# Mutating a nanobody against a bacterial DUF4262 protein

The target was a bacterial protein containing DUF4262, a domain of unknown function, and the sequence used may cover only one domain of it.

Target sequence: METNERIVSRKIREDLRRYGWTVLSTVYHNVAFIHTLGLHWSYQHPDFEVLGLPEALGTALLNELAQRVKNGQRVRSGDLLEDVAEDVALWVTANPLDPEGTPLLNGRLRIIWPDNDGRYPWDADCEPCSRTQLLFPDSTMPNREELEAQALSQFALPT

Starting nanobody (VHH): EVQLVESGGGLVQAGGSLRLFCAASGFTVSRYNMAWLRQAPGKRREWVALILRSGFTSYADSVKDRFTISRDNAKNTVSLQMNSLKPEDTAIYFCARLRGFFIDLWGQGTQVTVSS

Predicted complex (target, then binder):
């Protein structure tokens, strides 16, 4: 009889061999936490993570983003992804950020998603379901201005 | 008007197959993330299958390898192929459109009943 640990280990090995990444999910402080594994090994790109989405949706989202990375797209902290869902933009942030806003290769890029009215966790009126991305009341998360500044500094690199 | 209409539900014996269809009008299905959900009597609606506008799919663990969501952009439909049906798959099945990551449009639902 196979254990859950053996099933998960086989999935990881098979996915890494076949695709170059896998998607894993867990619960952290009663919030779904979904992330890729393997993008930095396979494609020299940070792995992705997302919080608060239903497992099915978060898994599909991260598989799509990983496929874009496999196809040559580079995603950076401060990016705004506008072509994943109709009329919705997704912010990307590294955690932790370096002084130049460049994500660490073995760190993760967090996908920040808005509520039904286009409000993000840093907005005062953001719906509670989207605000679950904050995990704790005093969580640190870059706001729109900080993310926009990171994006501008990336265009000023690489002297 | 913008709407979703499900069809293809019915009574089927355990181990059988059934294909559900969701016809969309007033919008183009390929521009949205689309989903199937289900609700058994006395239970919460649960996610069954999801197709992103990119074509990536995801499934609940309970239906993985048995159900397949697909999209026909020429017919503007989403379908759910359900194989190896079990009595616990008995539910009203709903097609849904997502705006962003939230459902903003539901169909009326179609009943699927799996007899033992």

Numbering runs sequentially along each chain and follows no antibody scheme. The site combined a helical stretch of the target, including Ala56, Leu57, Ala60 and Glu64, with an acidic loop from Val84 to Val88 and another loop around Trp113. All structures were predicted, and every binding outcome was computed from them rather than measured.

## Arg53→Lys

With Arg53→Lys in the binder's CDR2, the complex was predicted to hold about as well as before. Arginine had rested against target Ala85 and formed a salt bridge with Glu86, whereas lysine only grazed that loop. The bridge appeared dispensable, and the starting design was kept.

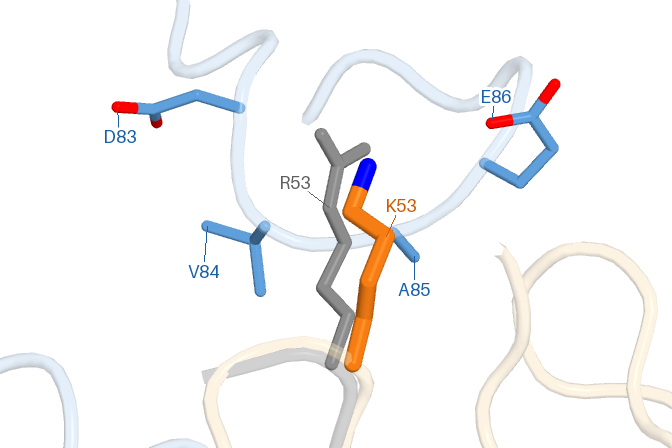
Arg53→Lys is shown beside target Asp83, Val84, Ala85 and Glu86, with the old side chain gray, the new one orange and target residues blue. The close-ups each come from a single predicted structure, whose polar contacts are dashed; the text goes by what most predictions agree on, which may be fewer bonds.

## Arg53→Gln

The binder with Arg53→Gln was expected to bind about as avidly as the best design so far. Glutamine lay against target Ala85 and Glu86, replacing the salt bridge with a hydrogen bond to the Glu86 backbone. Positive charge therefore seemed optional here. Arginine stayed.

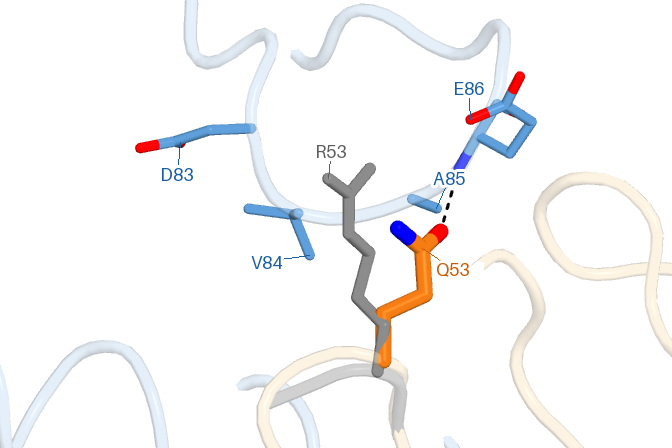
Arg53→Gln is shown with target residues Asp83 to Glu86.

## Ser54→Asp

The computed verdict on Ser54→Asp, also in CDR2, was strongly detrimental. Serine had hydrogen-bonded to target Glu64, and the variant yielded no reliable binding pose. Exchanging a hydroxyl donor for a carboxylate probably set two negative charges against each other. The mutation was dropped.

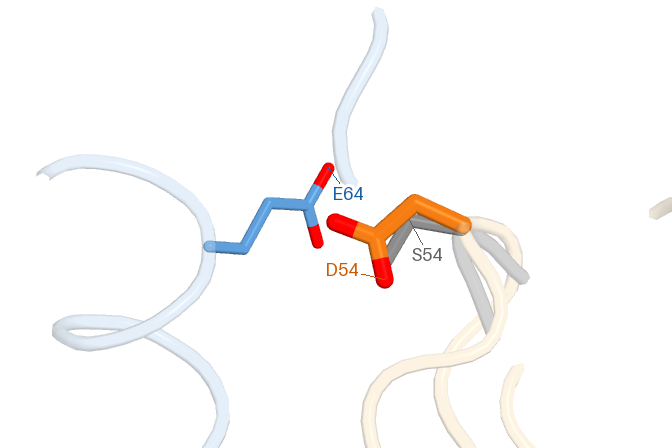
Ser54→Asp is shown near target Glu64, with the variant laid onto the earlier design's pose.

## Leu52→Val

Owing to Leu52→Val, the modelled complex weakened sharply. This CDR2 leucine had nestled against Ala60 and Glu64 on the target helix, and with valine the binder could not be placed with confidence. Valine is still hydrophobic, but it is shorter and branches nearer the backbone, so it may have fitted the helix poorly. Leucine was retained.

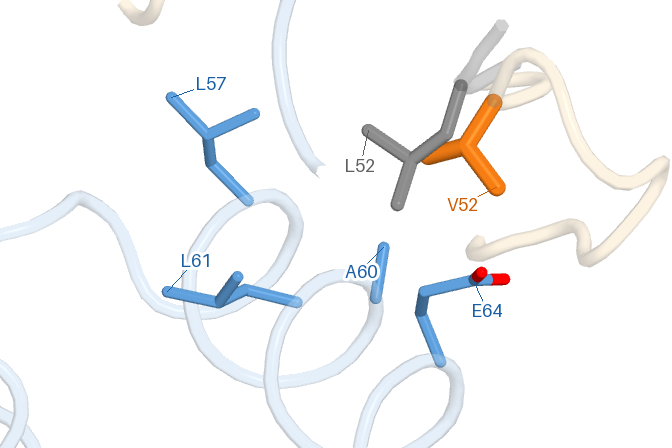
Leu52→Val is shown with target Leu57, Ala60, Leu61 and Glu64.

## Phe56→Thr

Phe56→Thr left predicted avidity close to that of the best design so far. The CDR2 ring had covered target Asn63, Glu64 and Gln67, while threonine made a hydrogen bond to Glu64 instead. On this polar part of the helix, the bond plausibly offset the lost packing. The change was not adopted.

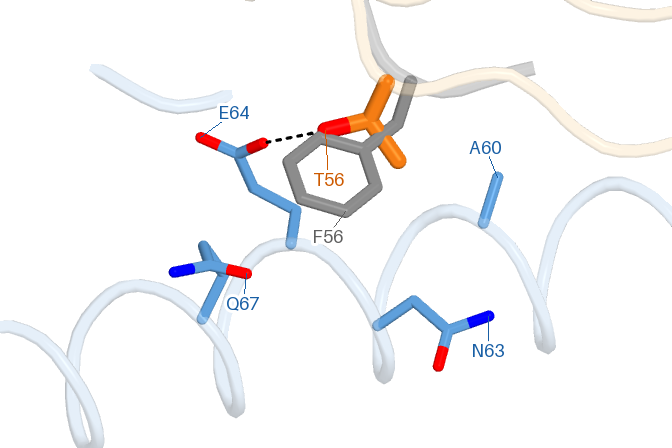
Phe56→Thr is shown with target Ala60, Asn63, Glu64 and Gln67.

## Gly100→Phe

Gly100→Phe in CDR3 was inconsequential in the prediction. Glycine had just brushed the target's acidic loop, whereas phenylalanine pressed against target Glu86, Val88, Asn116 and Asp117. Those neighbours are mostly polar, which may explain why added hydrophobic contact brought no clear gain. Glycine stayed.

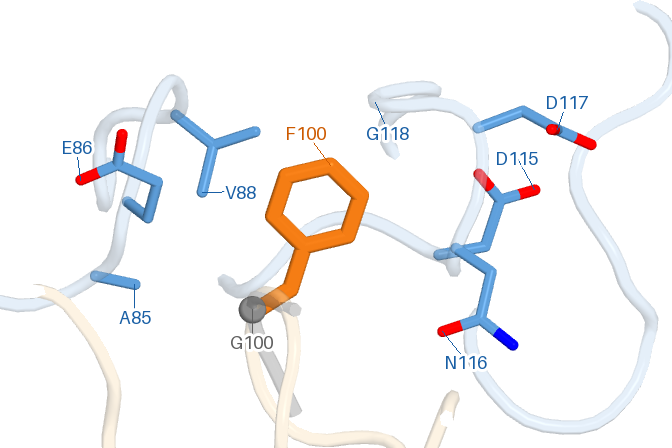
Gly100→Phe is shown with target Ala85, Glu86, Val88 and Asp115 to Gly118.

## Ser58→Gly

With Ser58→Gly in CDR2, the predicted complex strengthened greatly, and this variant became the best design so far. Serine had sat against target Ala56 and hydrogen-bonded to its backbone, while glycine made only glancing contact with Ala56 and Ala60.

Elsewhere, binder Leu50 gained contact with target Ala56, and binder Asp61 formed a hydrogen bond involving backbone with target Glu55. The salt bridge from binder Arg31 to target Glu86 was lost, as was the contact of binder Leu98 with target Leu57. This exchange did not obviously explain so large a gain, though removing the side chain may have let the binder settle more comfortably against the helix.

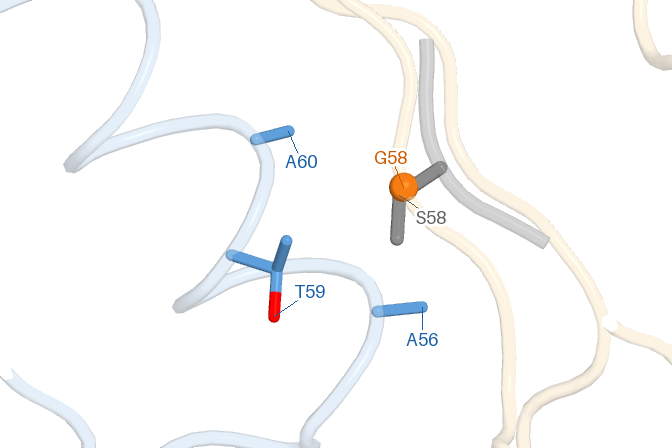
Ser58→Gly is shown with target Ala56, Thr59 and Ala60.

## Gly58→Asp

The binder with Gly58→Asp was expected to bind far less avidly than the best design so far. Glycine had lightly touched target Ala56 and Ala60, and aspartate gave no trustworthy pose. Together with the serine result, this suggested a tight spot with little room for a side chain, particularly a charged one. Glycine was carried forward.

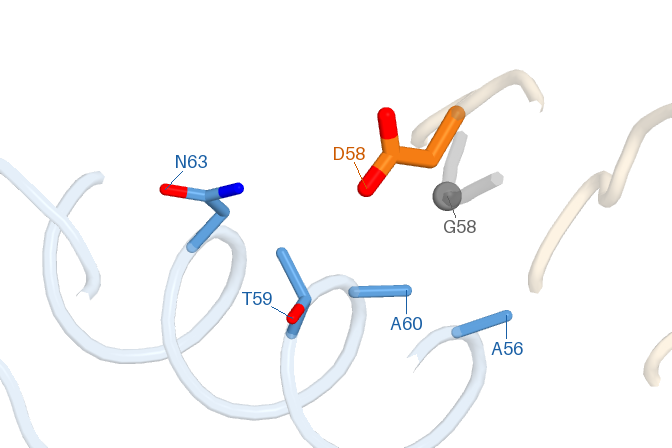
Gly58→Asp is shown with target Ala56, Thr59, Ala60 and Asn63.

## Ser54→Arg

Ser54→Arg was computed to be highly detrimental and was discarded. In place of serine's hydrogen bond to target Glu64, arginine might have offered a salt bridge, yet no dependable pose emerged. Since both charges had now fared badly, the position seemed to need a small, neutral donor more than a complementary charge.

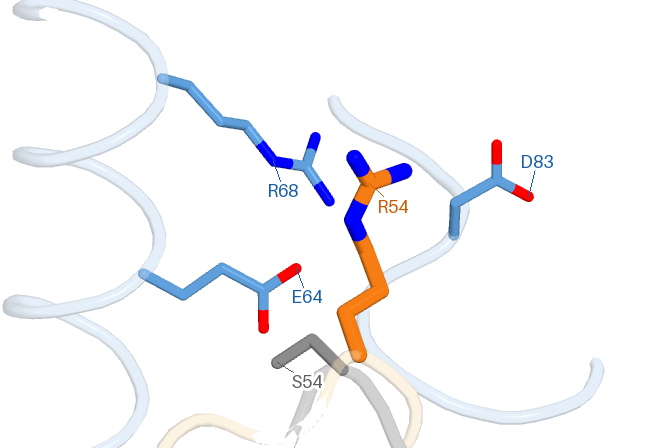
Ser54→Arg is shown with target Glu64, Arg68 and Asp83.

## Asn33→Phe

Owing to Asn33→Phe in CDR1, the modelled complex strengthened, giving a new best design so far that also carried Gly58. Asparagine had hardly reached target Val84 and Ala85. Phenylalanine packed against both and against target Leu57, probably filling a hydrophobic gap between helix and loop. Unlike the ring tried at position 100, this one had nonpolar partners throughout.

Binder Arg31 regained its salt bridge with target Glu86, and binder Phe101 picked up target Val88. The contacts that binder Leu50 and Asp61 had gained in the Ser58→Gly step disappeared.

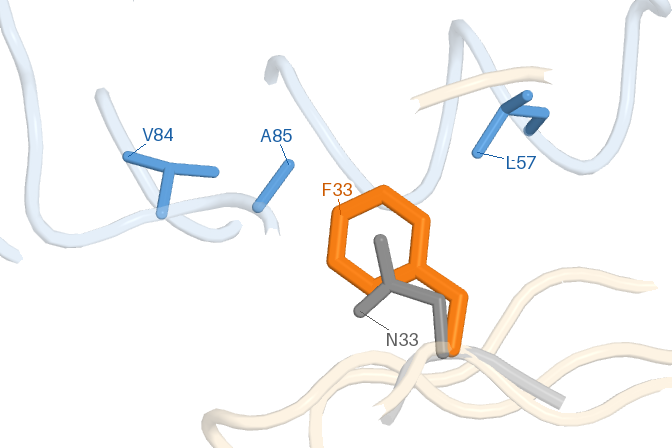
Asn33→Phe is shown with target Leu57, Val84 and Ala85.

## Tyr32→Glu

The Tyr32→Glu variant was predicted to bind less avidly than the best design so far. The CDR1 tyrosine had leaned on target Glu86, and glutamate put a like charge beside it, probably causing repulsion. Binder Arg53 gained hydrogen bonds to the backbone of target Asp83 and Val84. However, binder Arg99 lost its salt bridge with target Asp87, and binder Phe101 lost contact with target Ala85. Tyrosine was kept.

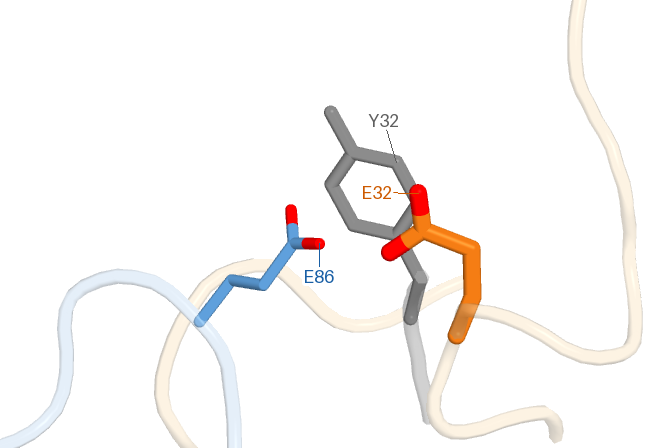
Tyr32→Glu is shown beside target Glu86.

## Leu52→Lys

The computed verdict on Leu52→Lys was severely detrimental, and leucine stayed. Its packing against target Ala60 and Glu64 gave way to a model with no convincing pose. Lysine has the length that valine lacked and could in principle pair with Glu64, but a flexible, charged chain was probably a poor substitute for leucine's nonpolar shape.

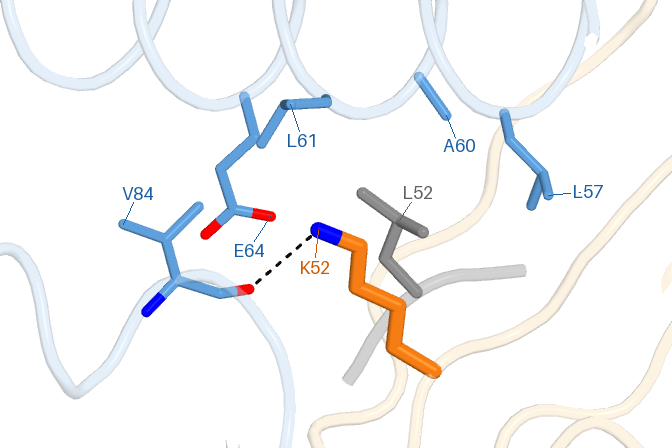
Leu52→Lys is shown with target Leu57, Ala60, Leu61, Glu64 and Val84.

## Thr57→Trp

With Thr57→Trp in CDR2, the predicted complex weakened, so the mutation was set aside. Threonine had skimmed target Ala60, and the much larger tryptophan still only skimmed target Thr59, Ala60 and Asn63. Binder Leu50 gained contact with target Ala56, but the bridge from binder Arg99 to target Asp87 broke. The bulk may have shifted the binder without finding a pocket.

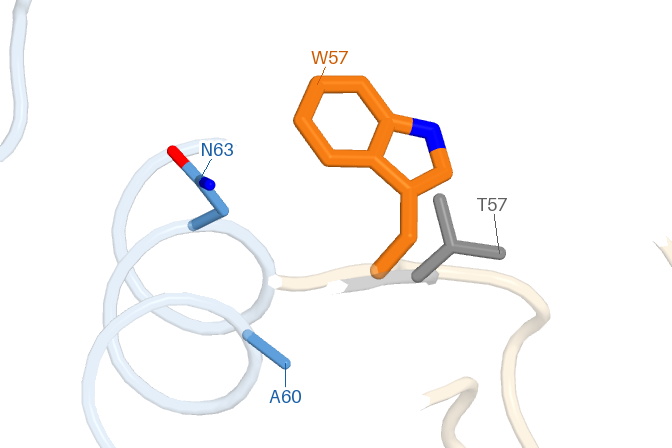
Thr57→Trp is shown with target Ala60 and Asn63.

## Leu50→Ser

The binder with Leu50→Ser was expected to bind about as avidly as the best design so far. Serine kept this CDR2 position's contact with target Leu57, which the binder's framework Trp47 now also touched. New hydrogen bonds involving backbone linked binder Arg53 to target Ala85 and binder Asp61 to target Glu55. These adjustments may have compensated for the smaller side chain. The change was not carried forward.

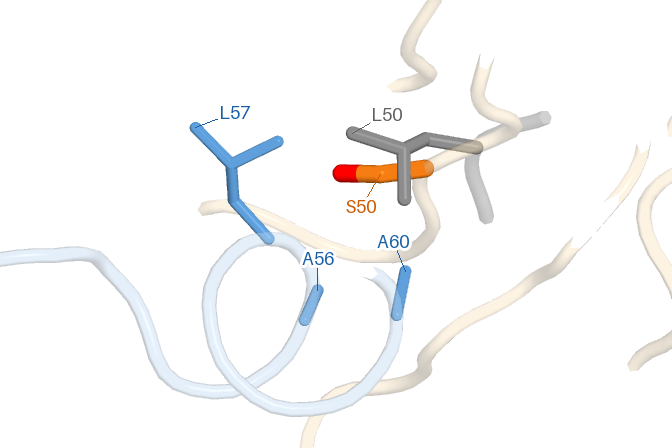
Leu50→Ser is shown with target Ala56, Leu57 and Ala60.

## Leu52→Ile

Leu52→Ile was detrimental in the prediction, though less so than valine or lysine had been. Isoleucine touched the same target residues as leucine, Ala60 and Glu64, so the contacts alone did not explain the drop. Its branching near the backbone, shared with valine, may have spoiled the fit. Leucine was retained.

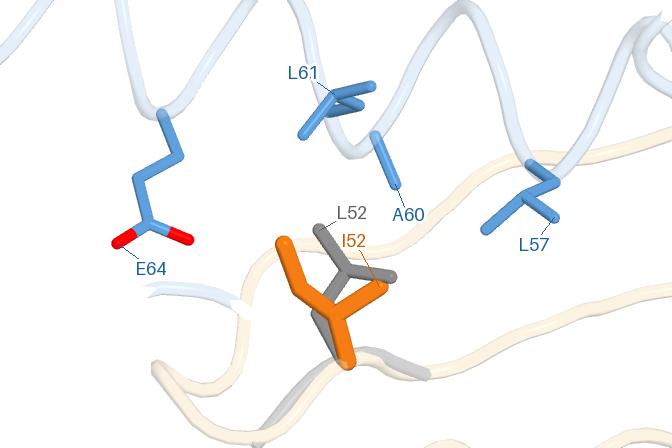
Leu52→Ile is shown with target Leu57, Ala60, Leu61 and Glu64, with the old binder laid onto the new pose.

## The design with Asn33→Phe/Ser58→Gly

The best design overall carried Asn33→Phe/Ser58→Gly. It was predicted to bind far better than the starting nanobody, with a confidently modelled interface.

Final sequence: EVQLVESGGGLVQAGGSLRLFCAASGFTVSRYFMAWLRQAPGKRREWVALILRSGFTGYADSVKDRFTISRDNAKNTVSLQMNSLKPEDTAIYFCARLRGFFIDLWGQGTQVTVSS

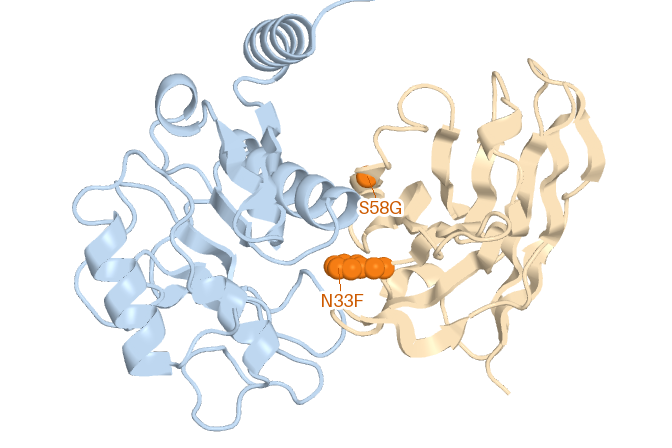
The whole final complex is shown with the target pale blue, the binder pale orange and the side chains that differ from the start as orange spheres.

## What the predictions favored

Along the target helix, the predictions favored close fit in CDR2: leucine at binder position 52 against target Ala60 and Glu64, serine at 54 bonding to target Glu64, and glycine at 58 facing target Ala56. They also favored a hydrophobic ring at binder position 33, spanning target Leu57, Val84 and Ala85.

In CDR3, binder Phe101 lay in a hydrophobic patch including target Leu53, Leu57, Leu61, Leu90 and Trp113, with binder Phe102 also on Trp113. Binder Arg31 and Arg99 paired with target Glu86 and Asp87. None of these binder residues was mutated, so their importance was inferred from contacts alone. Binder positions 50, 53, 56 and 100 tolerated the substitutions tried, without clear gain.

The predictions argued against charge at binder positions 52, 54 and 58, valine or isoleucine at 52, tryptophan at 57, and an acidic side chain at 32 beside target Glu86.